The target was a DUF86 domain-containing protein from a Latescibacteria bacterium, possibly a single domain of the full protein. Its site was a helical surface where hydrophobic side chains lay among arginines and acidic residues.

Target sequence: MVQVKELDRISSAIGDIERFFDDMSRMRICEEVSEEDLKGFYAASMVLLAVINRAIDLANEVILLYGWEEPFSYAEAFRVLERQEVIDKDLCRRLVVLVRLRNFLSHEYHRATERDIRQACELIGSVREFVAAVEDWIKRYGGQ

Starting 63-residue minibinder: SSSFLSLFASSSSSSLARWLARFVARSVRSGDEDEDEAIEEAMEVLDEDEQELFLYLFEEEMR

Co-folded model of the target and the binder:
Amino acid sequence: MVQVKELDRISSAIGDIERFFDDMSRMRICEEVSEEDLKGFYAASMVLLAVINRAIDLANEVILLYGWEEPFSYAEAFRVLERQEVIDKDLCRRLVVLVRLRNFLSHEYHRATERDIRQACELIGSVREFVAAVEDWIKRYGGQ
Amino acid sequence: SSSFLSLFASSSSSSLARWLARFVARSVRSGDEDEDEAIEEAMEVLDEDEQELFLYLFEEEMR
């Protein structure tokens, strides 16, 4: 049975992700990454973390909607979706790298470097691809 | 050898492997991750050429 609440939470997660990408554009997050600009560096860290966290939330809501196996980790959430063919292997790989970056930024941010943030910036477009894949899946298979 | 060195010439595909080798080495040295598990997880996100470069660079970082 399709739950209206899961569809609402999926829609909310997608909207939040889109808003964060708008914020990134306005703040030029991935255009000027420098450790010497501490305000910019921490702002980039926070917004990238927010985007990745909401992508994880979106993955978990999709899993719940379709009654698939509960993932044992954030990375496994994307692997469940790859096994179900919501996303392909290449996209899953990139999202799992973003999970590793998210774990690092959450716990070890004081050791994060300009290079770490640039790597996140190079991969963050994968979250847009993920949103598109979820939207296409739901359009194709409905909320079931 | 020379085939291994040619992997360093592939700049775009090697970028992820180079970053990941340093990233994983940092995490293992600090005790945040088990080495075998961290290597296995890294290998899952890399293609065959990237895996070869990752292992070489990781060994260098851990010396």

All structures and outcomes here were computed, so every judgment about binding is a prediction from a modeled interface.

At the start, the binder's second helix laid W19 against target V97, L101, R115 and Q119, and F23 against target R100 and F104. Binder R26 formed a salt bridge with target D116, while binder E33 and E41 paired with R100. Each variant was compared with the reference, the best design up to that point.

R22Y+A38Y ranked worse. Binder R22 had sat near the like charge of target R115, and A38, in the third helix, had only grazed target R100. The variant could not be placed reliably on the target, so the effect of either tyrosine remained unknown.

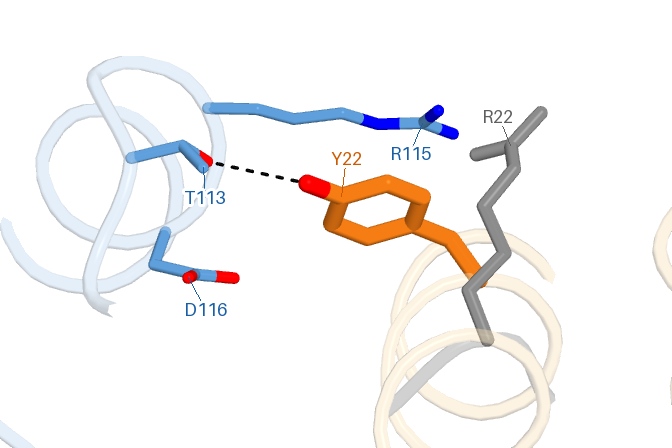
R22Y near target T113, R115 and D116, with the old side chain in gray, the new one in orange and target residues in blue. Each close-up shows one of several predicted models, with close polar atoms joined by dashes; a bond that most other predictions lack is treated as absent in the text.

S15K+W19F+R22H was computed to be favorable and became the reference. Binder F19 gave up the tryptophan's hydrogen bond to target D116 but reached target L98 and L123 as well as V97 and L101. H22 bonded to D116 instead and rested against target R115 and Q119, while K15 only brushed target E122. Binder L16 and L20 also gained packing. A closer hydrophobic fit and relief of repulsion from R115 were plausible reasons, though no replacement could be credited alone.

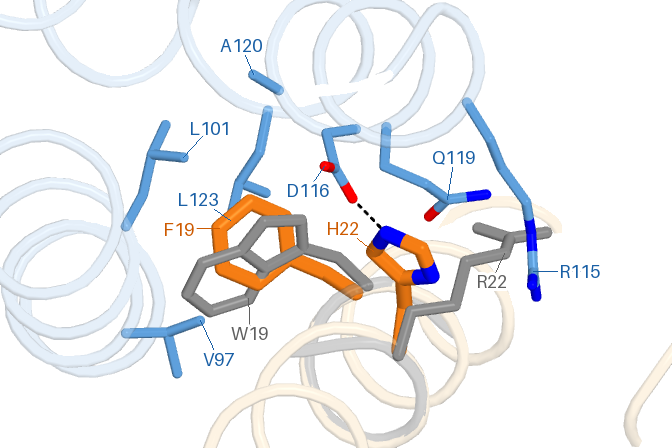
W19F and R22H among target V97, L101, R115, D116, Q119 and L123, with the old binder laid onto the new pose.

F58Y ranked better and was kept. Neither residue at this position in the binder's fourth helix made lasting contact with the target, so the contacts did not explain the gain.

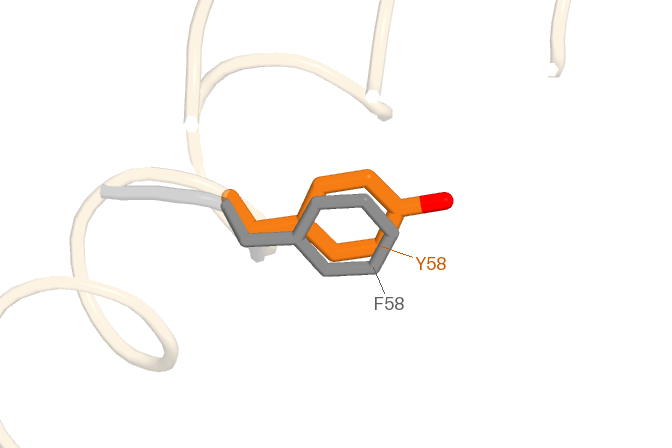
F58Y, with no target residue close enough to be drawn.

H22E was predicted to be very harmful. The histidine had packed against target R115, D116 and Q119 and hydrogen-bonded to D116, whereas the glutamate variant found no dependable binding mode. Although a carboxylate might have paired with R115, it would probably have been repelled by D116.

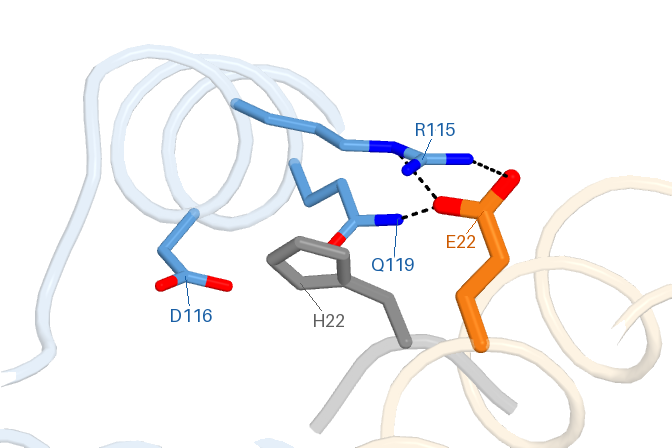
H22E beside target R115, D116 and Q119.

R26L+E41W+E61Q ranked far worse, and its position on the target was uncertain. It removed three salt bridges at once: binder R26 to target D116, E41 to target R100, and E61 to target R115. Neutral side chains could not replace those pairings, but the cost of each was not separable.

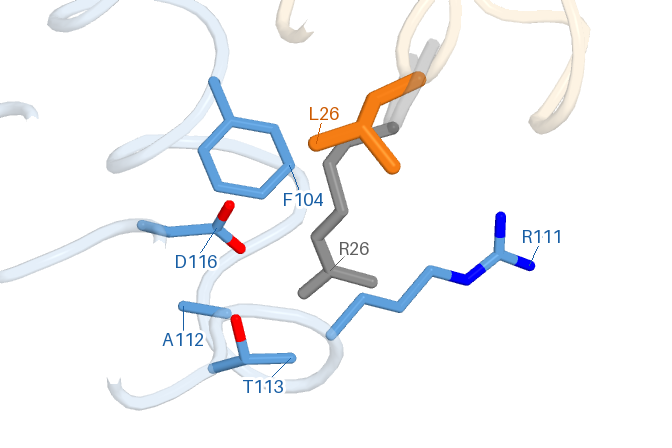
R26L near target F104, R111 and D116.

F23N+V24I was computed to be favorable and gave the next reference. Binder F23 had spread across target R100, L101, F104, D116 and Q119, while the smaller N23 made a hydrogen bond to R100. I24 leaned on R100 as valine had, and binder F19 now packed there too. A specific polar contact may have suited this arginine better than a bulky ring, although the isoleucine could also have contributed.

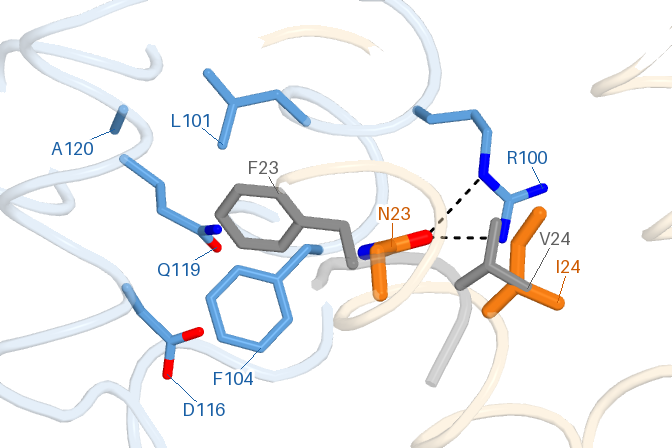
F23N and V24I near target R100, L101, F104, D116 and Q119.

S30E was predicted to be harmless but no improvement, and was set aside. Binder S30, in the second helix, had no persistent partner, whereas glutamate packed against target R111 and formed a salt bridge. Such a pair may gain little when it must compete with water.

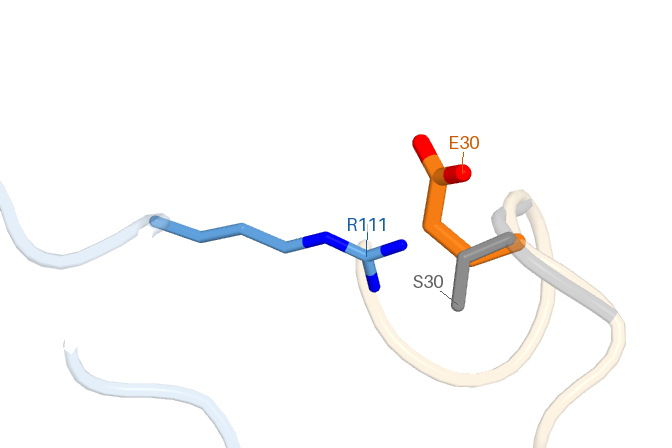
S30E beside target R111.

E33A was computed to be strongly unfavorable. The glutamate, in a binder loop, had formed a salt bridge with target R100, and alanine left no stable contact. As a lone replacement, it suggested that this charge pair was an important anchor.

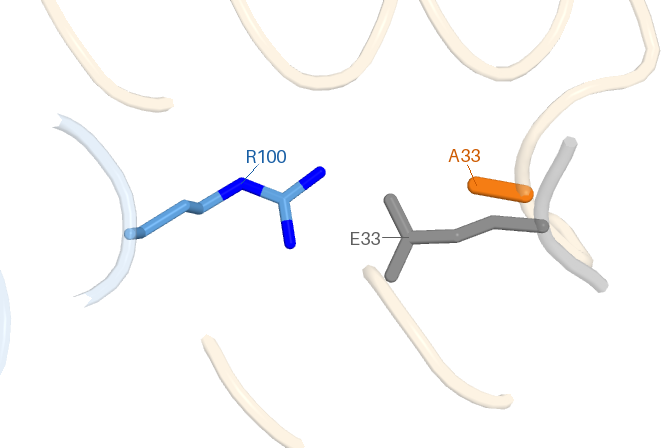
E33A beside target R100.

D47T ranked about level with the reference and was not adopted. At this binder loop position, aspartate and threonine both merely skimmed target R93, so there was apparently little to lose with the charge.

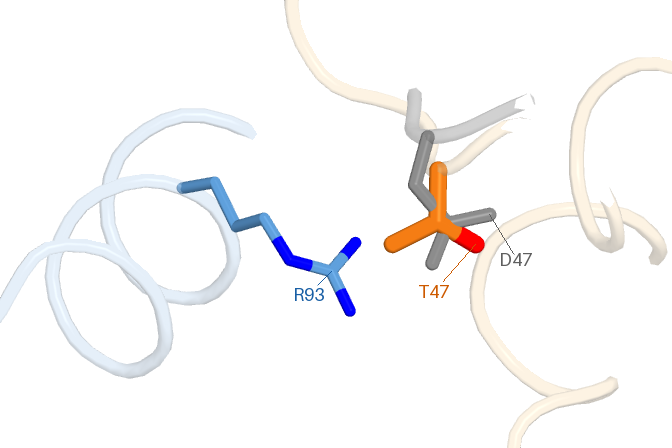
D47T near target R93.

F19L+L20H+H22W ranked far worse and yielded no trustworthy complex. Binder F19 had covered target V97, R100, L101, Q119 and L123, L20 had rested on V97, and H22 had hydrogen-bonded to target R115 and D116. Reduced hydrophobic cover, a polar ring against valine or crowding by tryptophan could each have been responsible.

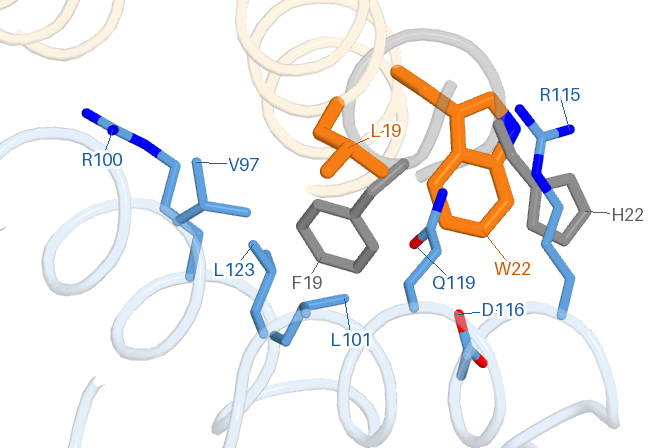
F19L and H22W among target V97, R100, L101, R115, D116, Q119 and L123.

L20R+R26K+E50Q was predicted to be very harmful, with no reliable placement. Arginine introduced a charge where binder L20 had met hydrophobic target V97, and glutamine removed the charge that paired binder E50 with target R93. Lysine stayed positive but lacked the flat guanidinium group of R26, which had contacted target F104 and D116. The three effects could not be told apart.

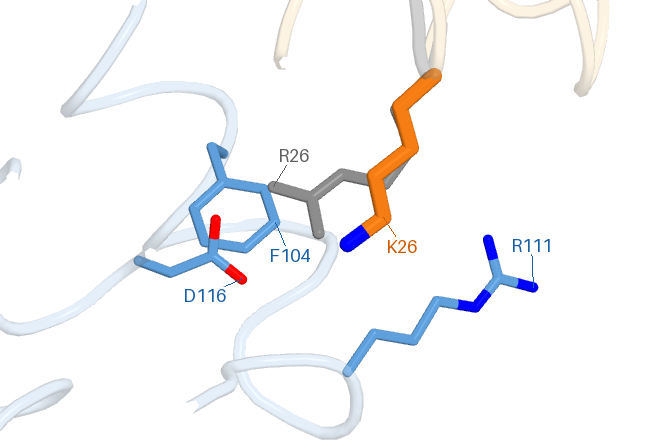
R26K near target F104, R111 and D116, with the variant laid onto the earlier design's pose.

K15S+F19W+H22R, which restored three starting residues, ranked far worse. Binder S15 hydrogen-bonded to target Q119 and E122, and W19 regained its bond to target D116. However, W19 lacked phenylalanine's packing on target V97 and L123, and R22 again faced the like charge of target R115. Binder L16 and L20 lost packing, and R18 lost its salt bridge to E122. The new hydrogen bonds apparently could not make up for these losses.

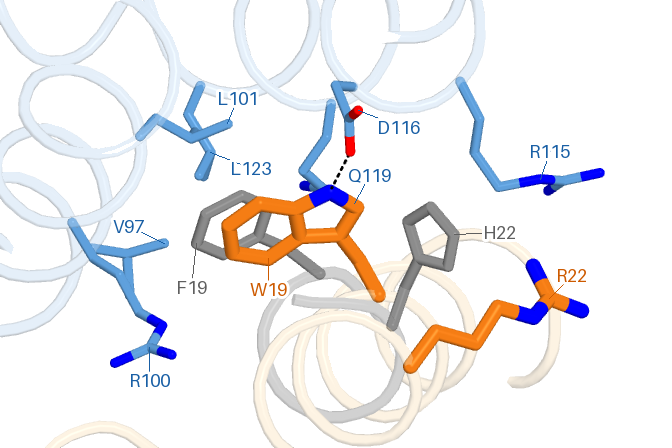
F19W and H22R among target V97, R100, L101, R115, D116, Q119 and L123.

S30E+D32K+D47T was predicted to be helpful, and all three replacements were carried forward. Binder D32, in a loop, had sat near the like charge of target E108, whereas K32 formed a salt bridge with it. E30 paired with target R111, and T47 still only skimmed target R93. Each new charge also lay near a like one, K32 by R111 and E30 by E108. Since S30E and D47T had each been neutral alone, the charge reversal at 32 was the likeliest cause, perhaps in concert with E30.

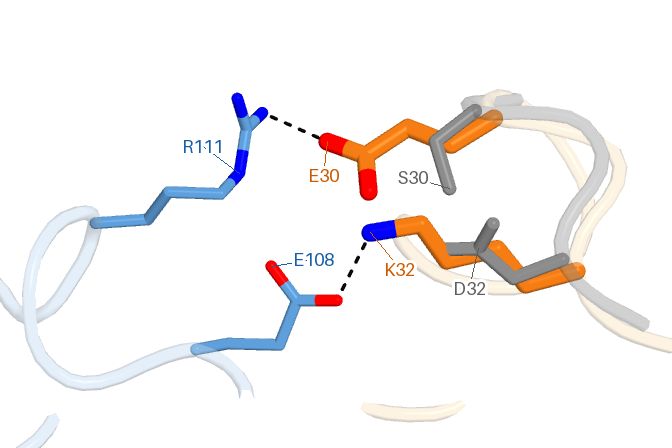
D32K and S30E facing target E108 and R111.

F19I was computed to be unfavorable. Isoleucine kept contact with target V97, L101, Q119 and L123 but no longer packed on R100. Binder L16 gained some packing, while the salt bridges of binder E30 and K32 disappeared. The branched side chain probably filled this space less well than a flat ring, shifting the helix.

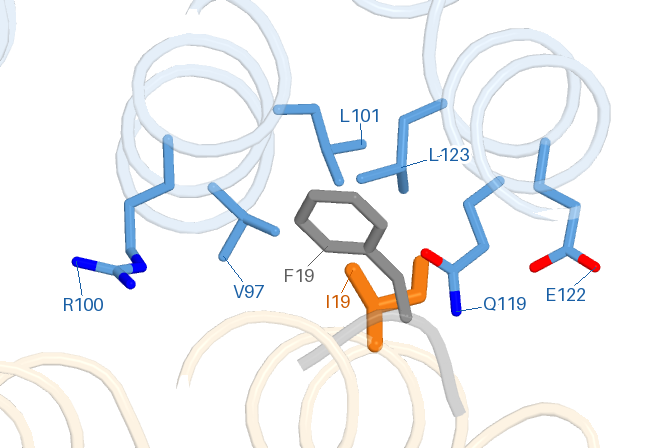
F19I among target V97, R100, L101, Q119, E122 and L123.

R26Y ranked about the same, leaving the reference unchanged. Tyrosine gave up the salt bridge to target D116 but stayed against target F104, added packing on target E108 and R111, and hydrogen-bonded to E108. The new contacts seemed to offset the lost one.

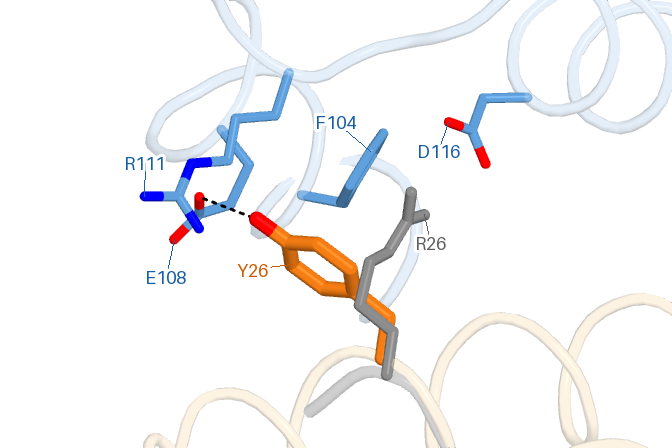
R26Y near target F104, E108, R111 and D116.

R18S+F19R+E30Q was computed to be strongly unfavorable, and no convincing complex emerged. It removed the salt bridges from binder R18 to target E122 and from binder E30 to target R111. It also put a charge where F19 had met target V97, L101 and L123. Burying arginine there was probably costly, but that replacement was not tested alone.

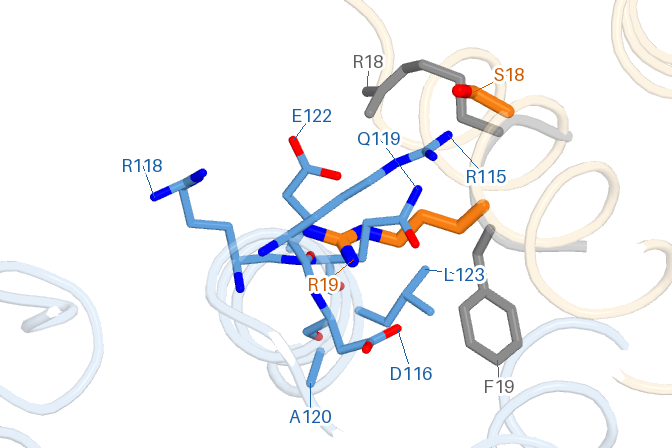
F19R and R18S near target R115, D116, Q119, E122 and L123, with the variant laid onto the earlier design's pose.

The best design overall carried S15K+W19F+R22H+F23N+V24I+S30E+D32K+D47T+F58Y. It ranked far better than the start, with a confidently predicted interface.

Final sequence: SSSFLSLFASSSSSKLARFLAHNIARSVREGKEDEDEAIEEAMEVLTEDEQELFLYLYEEEMR

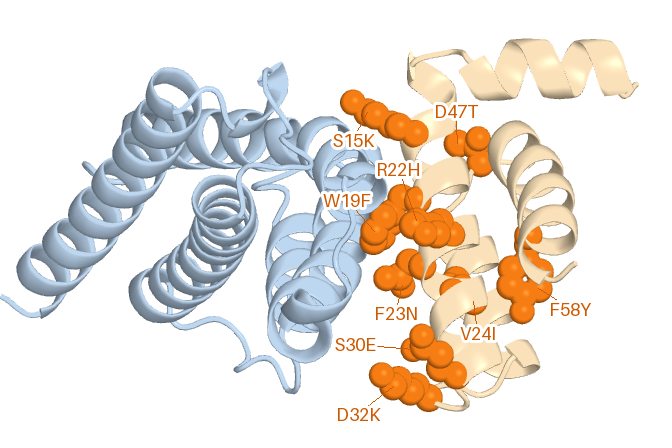
The whole final complex, with the target in pale blue, the binder in pale orange and side chains that differ from the start as orange spheres.

The predictions favored a hydrophobic center on the binder's second helix, with phenylalanine at 19 over target V97, L101 and L123, and leucines at 16 and 20 against V97. They favored histidine at 22 beside target R115 and D116, and an acidic residue at 33 for target R100, which N23 and I24 also contacted. Binder position 26 accepted arginine or tyrosine against target F104. Around this center, the preferred design matched charges: binder K32 with target E108, R18 with E122, E30 with R111, E50 with R93 and E61 with R115, though not every pair was shown to matter individually. The clearest things to avoid were glutamate at 22, alanine at 33 and isoleucine at 19. On weaker evidence from combined replacements, the predictions also disfavored charges in the hydrophobic center, tryptophan at 19 together with arginine at 22, and the removal of several salt bridges at once.